Designing a minibinder against lysozyme from Rhodobacterales

The target is a Rhodobacterales lysozyme, or possibly one domain of it: MHMTDRGLLALVRHEGLVPGPYLDVKNIWTFGIGHTAAAGPPDPARLPRGMPADLDAGIREAFRVFRTDLAAYEAEVLRAVKVPLEPHEFDALVSFHYNTGGIAKASLTRHLNAGNRAAAAPCLSAGEYRGR

The starting binder has 68 residues: DILERKKEKAERLISAIAKSAETIRESLEESGIKLSGEITEKEQDVEKGIVLFNIGDDELEIRFDPNQ

Structure prediction before any mutation:
Amino acid sequence: MHMTDRGLLALVRHEGLVPGPYLDVKNIWTFGIGHTAAAGPPDPARLPRGMPADLDAGIREAFRVFRTDLAAYEAEVLRAVKVPLEPHEFDALVSFHYNTGGIAKASLTRHLNAGNRAAAAPCLSAGEYRGR
Amino acid sequence: DILERKKEKAERLISAIAKSAETIRESLEESGIKLSGEITEKEQDVEKGIVLFNIGDDELEIRFDPNQ
């Protein structure tokens, strides 16, 4: 199962794109579309500082890393959530996991797996993650 | 004069990013997104280091001076 086009565009819009490494407001090295070393390689702290000389190449690299991260987060959501998901519910959970890294231990995951969709419903509405 | 050189560099970077609509389209399509419309520049802000692109009903912000 993969994010819908709508969910993916919303995630990209929410994260924005920086074509070179930078420190976010929490002093975490970041690159591309919200990528940090917590998601896997590359480690933004080890990238050449500043914007790349070829900005188009930087944009392509940002999206390449994003595709790898997204595939991993989708797989992690599918492993953690044991109940059937509608497309908009999957979008919301992937967006949550992309933002927090917390799908495996989140209370919303426990509620879903226990059949308590009412407790998880605010996070799943309209394919949006709320809390950011 | 240092401030003027920084402004000129920022303007060149924003202009280069603003021309990247085709690269953005190709990258979104490689990510599996089916785009029906053009990707167009909505806005530049040289002082904030931002270029904003329209992507259908959504938008993409590119930042080249991310820290203040």

Every structure and binding outcome here comes from computation, and none has been measured.

Is the predicted effect of L60M on affinity positive, negative, or null? Strongly negative. Leu60, in the binder's third strand, rests against the target's loop residues Gly16 and Leu17. Methionine meets target Val12 instead, and nearby binder Ile62 loses touch with target Pro19. The unbranched chain is still hydrophobic, so shape seems to matter here. The starting design remains the baseline.

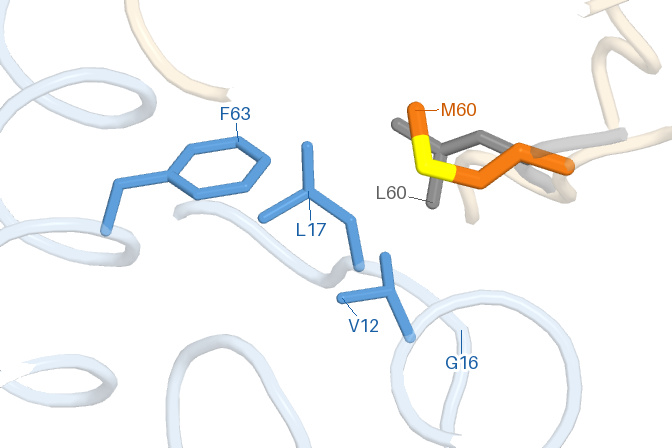
L60M beside target Val12, Gly16 and Leu17, with the old side chain gray, the new one orange and the target's residues blue. Throughout, dashed lines are the polar contacts of just the one model drawn; only those that persist from model to model count as bonds in the text.

If S27E went into the binder, would the modelled complex be more or less stable? Less stable. Ser27, in the first helix, lies against target Phe63. Glutamate keeps that contact and forms salt bridges with target Arg60 and Arg67, while binder Glu26 also pairs with Arg60. However, binder Glu30 loses its own bridge to Arg67. The new charge may partly displace an existing pairing, and it is costly to strip of water.

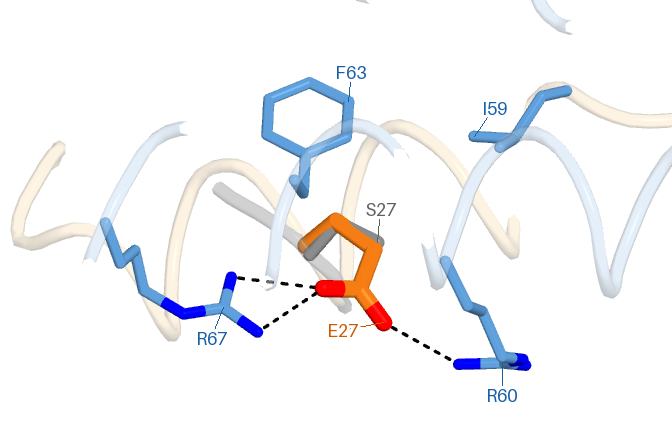
S27E with target Arg60, Phe63 and Arg67.

Is the L60K mutant predicted to retain less affinity than the baseline? Yes, much less. Lysine leaves the target's Gly16 and Leu17 for its Leu9, and binder Asp58 loses its salt bridge to target Arg13. A long, positively charged side chain is probably a poor substitute for leucine on this largely nonpolar surface with an arginine nearby.

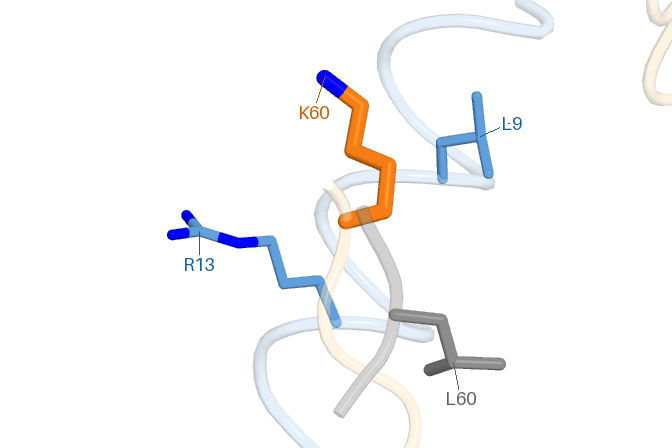
L60K with target Leu9 and Arg13, the old binder laid onto the new pose.

Does I17L render the binder less effective at binding the target in the prediction? Yes, less effective. Binder position 17, in the first helix, touches target Leu55 with either side chain, and no other contact changes. The two residues differ only in where they branch, and the contacts do not explain the loss.

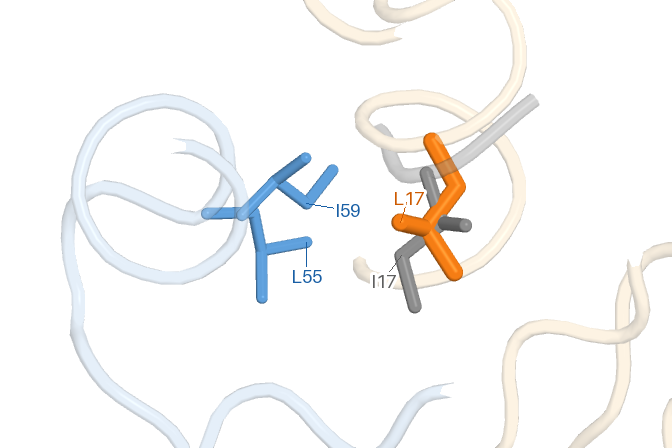
I17L next to target Leu55 and Ile59.

Would I62R have a positive, negative, or null effect on computed affinity? Negative, by a wide margin. Ile62, in the third strand, sits among the target's Leu17, Pro19 and Ile59, all nonpolar. With arginine there, the prediction finds no reliable placement for the binder, so new contacts cannot be read. The likely trouble is a large charged group in a hydrophobic cluster.

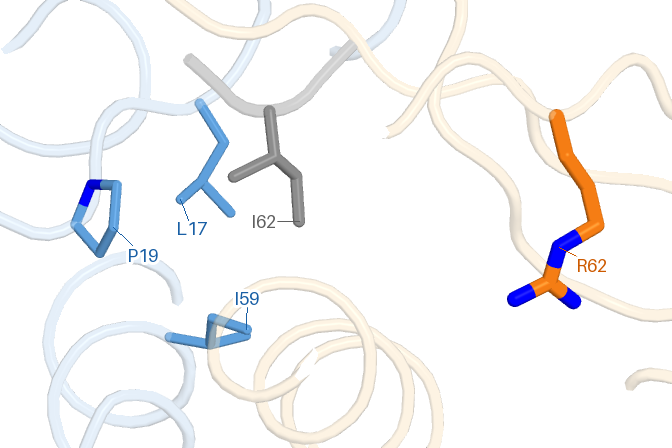
I62R with target Leu17, Pro19 and Ile59, the mutant laid onto the earlier design's pose.

With I33V in the binder, is the complex expected to be more or less stable? More stable. Ile33, in the loop after the first helix, touches Asp5, Leu8 and Leu9 on a target helix. Valine, one carbon smaller, keeps all of these, and binder Leu28 now reaches Leu9 too. The trimmed side chain may let this end of the binder settle closer. This mutant becomes the baseline.

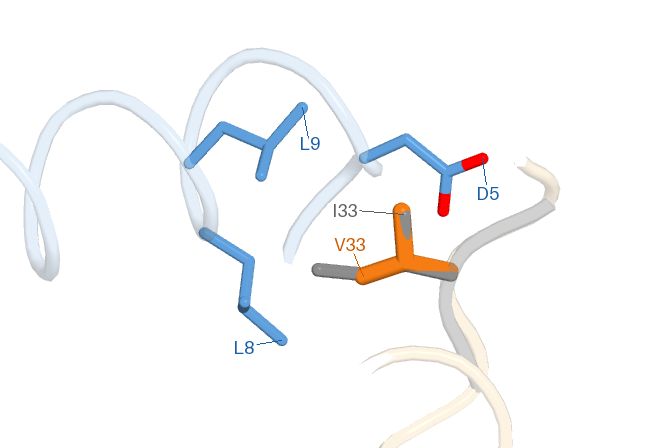
I33V against target Asp5, Leu8 and Leu9.

Does S27E, now made alongside Val33, leave less predicted affinity than the baseline has? Yes, it leaves less. Where serine simply touched target Phe63, glutamate again adds bridges to target Arg60 and Arg67, and again binder Glu30 gives up its bridge to Arg67. Binder Ile62 also loses contact with target Ile59. The repeat supports the idea that these new charge pairs cost more than they return.

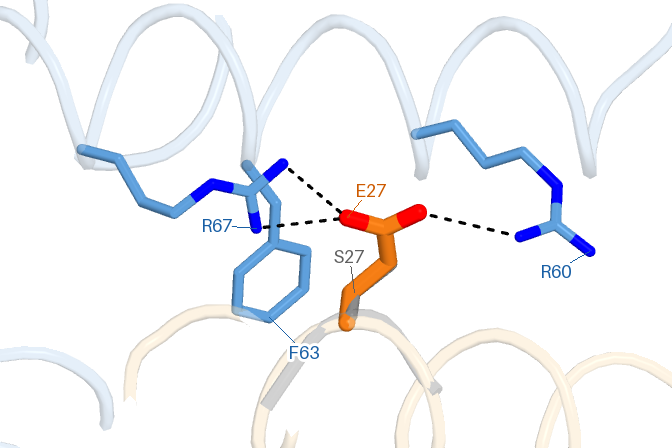
S27E among target Arg60, Phe63 and Arg67.

Is a binder carrying I17V+E30G+V33L predicted to be less effective at binding? Yes, far less effective. In the first helix, Val17 only grazes target Leu55, and Gly30 cannot make the salt bridge to target Arg67. Glycine also tends to destabilize helices. Leu33 keeps the loop's contacts with target Asp5, Leu8 and Leu9, but binder Leu28 no longer reaches Leu9. Any of these could contribute, and the mutant does not separate them.

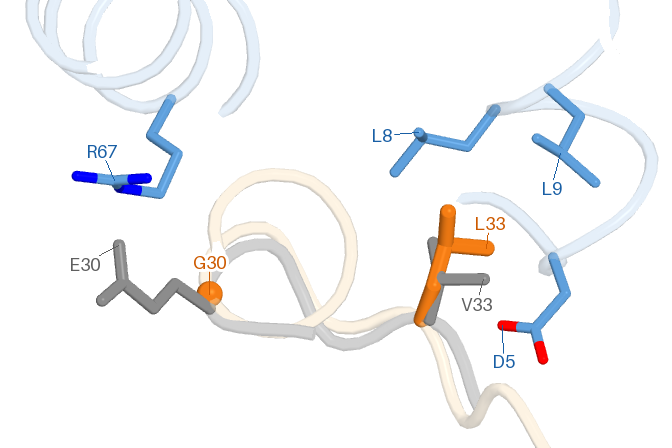
V33L and E30G with target Asp5, Leu8, Leu9 and Arg67.

Is the modelled effect of E61W on affinity positive, negative, or null? Negative. Glu61, in the third strand, hydrogen-bonds to target Leu17 backbone to backbone. Tryptophan preserves that bond, lies against target Glu15 and Gly16, and hydrogen-bonds to the backbone of target Arg13. Meanwhile binder Leu60 comes off Gly16, Asp58 stops resting against Arg13, and Leu13 leaves target Leu55. The bulky ring appears to win its contacts at the expense of others.

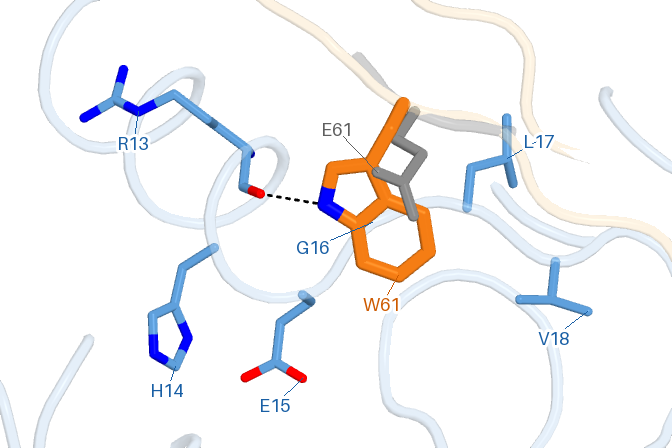
E61W along target Arg13, Glu15, Gly16 and Leu17.

If the binder took on S31D, would the predicted complex be more or less stable? Less stable. Ser31, at the end of the first helix, touches target Arg67. Aspartate keeps the contact and adds a salt bridge, with nothing lost elsewhere, so the contacts alone do not account for the result. Possible costs include desolvating the carboxylate and placing it next to binder Glu30.

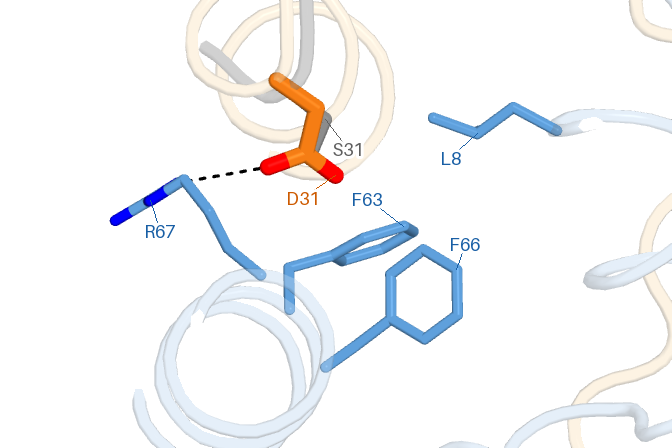
S31D near target Leu8, Phe63, Phe66 and Arg67.

Does the K34Y mutant retain less computed affinity than the baseline? No, it retains about the same. Lys34, in the loop, uses its backbone to hydrogen-bond with target Asp5. Tyrosine makes no lasting contact with the target, while binder Ile55 picks up one with target Leu9. Either the bond matters little or the new contact offsets it. The baseline keeps its lysine.

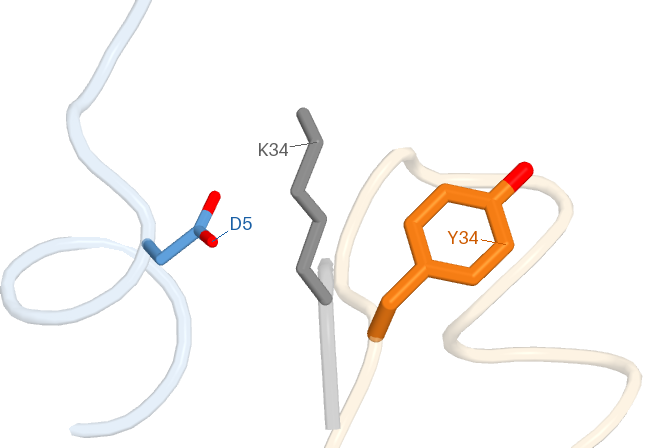
K34Y near target Asp5.

Is E30M+V33I+L60V expected to render the binder less effective at binding the target? Yes, much less effective. Met30 lies against target Arg67 but has no charge to pair with it. Ile33 touches the same target residues as valine did. In the baseline, binder Leu60 spans target Val12, Gly16 and Leu17, whereas the shorter Val60 reaches only Val12, and binder Ile62 loses target Ile59. The missing bridge and thinner strand contacts are both plausible causes, though neither is isolated.

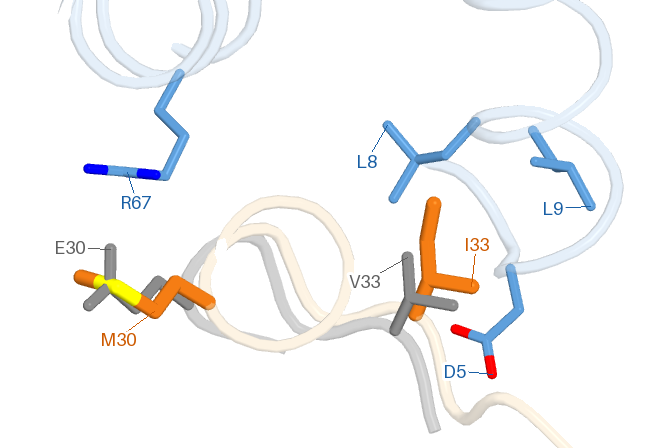
V33I and E30M with target Asp5, Leu8, Leu9 and Arg67.

Is the effect of L60Y on predicted affinity positive, negative, or null? Strongly negative. Tyrosine abandons the target's Val12, Gly16 and Leu17 for its Leu9. Binder Asp58 loses its salt bridge to target Arg13, and the backbone bond between binder Glu61 and target Leu17 breaks. The ring seems to push the strand out of place. Every replacement so far at position 60 has lost Gly16 and Leu17, suggesting a site fitted to leucine's size and shape.

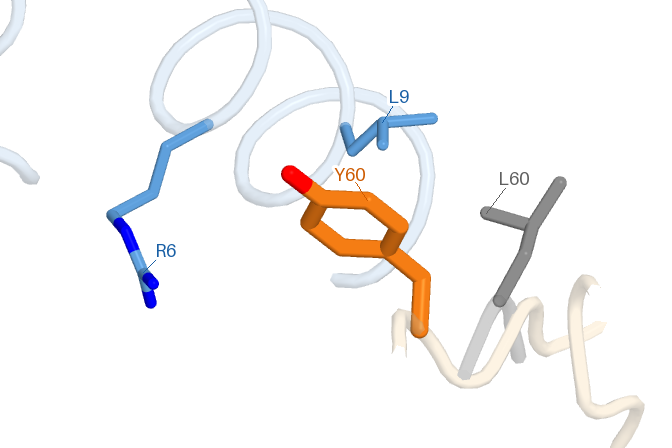
L60Y with target Arg6 and Leu9, the old binder laid onto the new pose.

If L13Y+I14V+V33I went into the binder, would the computed complex be more or less stable? More stable. In the first helix, Leu13 touched target Met51 and Leu55. Tyrosine keeps only Met51, a good partner for an aromatic ring, while binder Ala16 takes up contact with Leu55. Position 14 has no persistent target contact before or after. Ile33 touches target Leu8 and Leu9 but not Asp5, and binder Leu28 and Leu60 lose target Leu9 and Leu17, respectively. These shifts do not clearly explain the gain, and no single mutation can be credited. All three are carried into the new baseline.

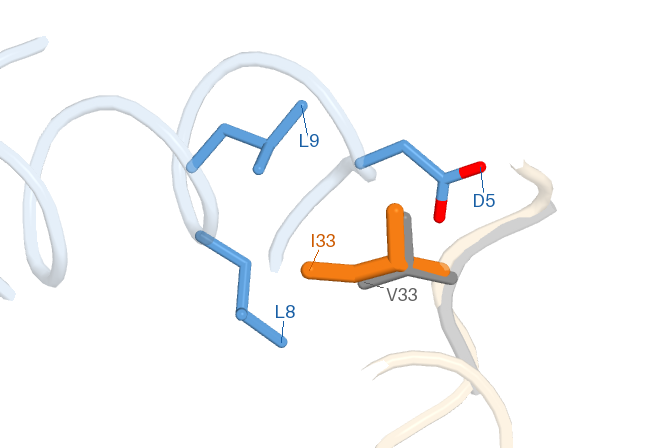
V33I beside target Asp5, Leu8 and Leu9.

Is the A16V+D58E+E59A mutant predicted to hold less affinity than the baseline? Yes, far less. Val16, in the first helix, touches target Leu55 as alanine did. In the third strand, Glu58 preserves the salt bridge to target Arg13, and position 59 only brushes that arginine either way. Further along, binder Leu60 moves from target Gly16 to Val12, and binder Ile62 loses target Pro19. This suggests a shifted strand, although which mutation is responsible is unclear.

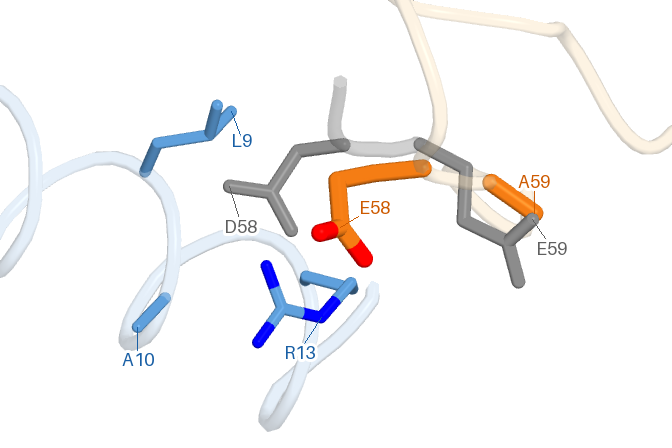
D58E and E59A with target Leu9, Ala10 and Arg13.

Does S27I+L28A+N54K make the binder less effective at binding in the model? Yes, less effective. Ile27 trades serine's contact with target Phe63 for Asp56, Ile59 and Arg60. Ala28 still touches Phe63 with a much smaller side chain, and position 54, in the second strand, stays clear of the target. Binder Glu30 and Ser31 gain contacts, but Thr23 loses its hydrogen bond to target Asp56 and its contact with Ile59, and Ala16 leaves target Leu55. The helix may sit differently, though the mutations cannot be judged separately. The baseline stands.

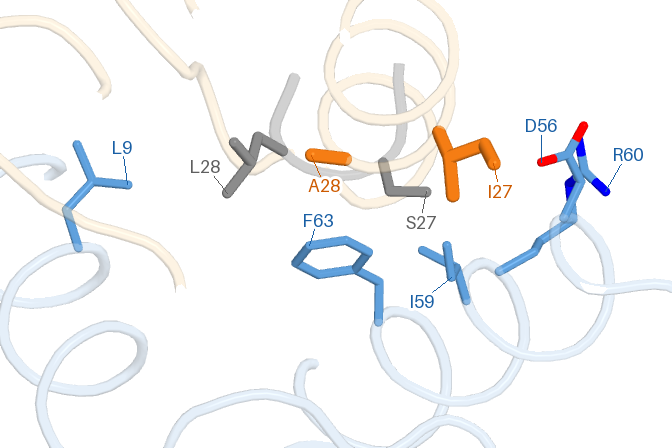
S27I and L28A with target Asp56, Ile59, Arg60 and Phe63.

The best design overall is the baseline produced by L13Y+I14V+V33I: DILERKKEKAERYVSAIAKSAETIRESLEESGIKLSGEITEKEQDVEKGIVLFNIGDDELEIRFDPNQ

Its interface is modelled with confidence, and it is predicted to bind far better than the starting design. Because position 33 has returned to isoleucine, the net change is only L13Y+I14V. That pair accounts for the predicted gain over the start, though neither mutation was tried alone.

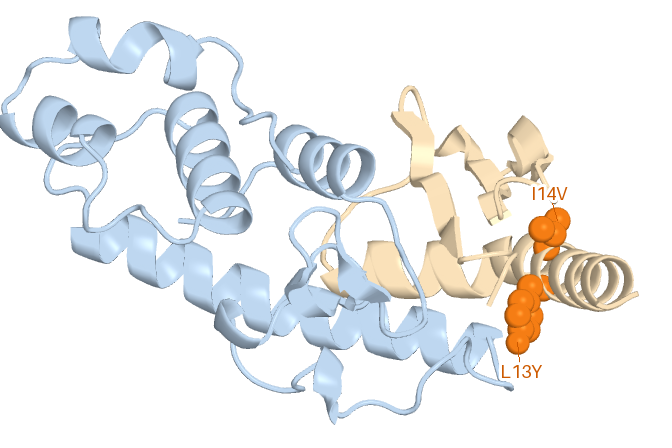
The whole final complex, with the target pale blue, the binder pale orange and the side chains that differ from the start as orange spheres.

The predictions favor a binder that meets this target with a strand, a helix and a loop. On the strand, they favor leucine at 60 against target Gly16 and isoleucine at 62 among target Leu17, Pro19 and Ile59. Binder Glu61 and Arg63 hydrogen-bond to the backbone of target Leu17, Asp58 pairs with target Arg13, and Phe64 rests against target Met51.

On the helix, they favor Tyr13, against target Met51, together with Val14, and isoleucine over leucine at 17. The best design has small polar residues, Ser20 and Thr23, bonding to target Asp56, Ser27 and Leu28 against target Phe63, and Glu30 and Ser31 at target Arg67. In the loop, valine or isoleucine at 33 suits target Leu8 and Leu9, while position 34 tolerates tyrosine.

The predictions argue against replacing Leu60, putting arginine at 62 or tryptophan at 61, and adding acidic side chains at 27 or 31, even when these form new salt bridges. On this surface they favor preserving the close nonpolar fit and existing polar pairs over simply adding contacts.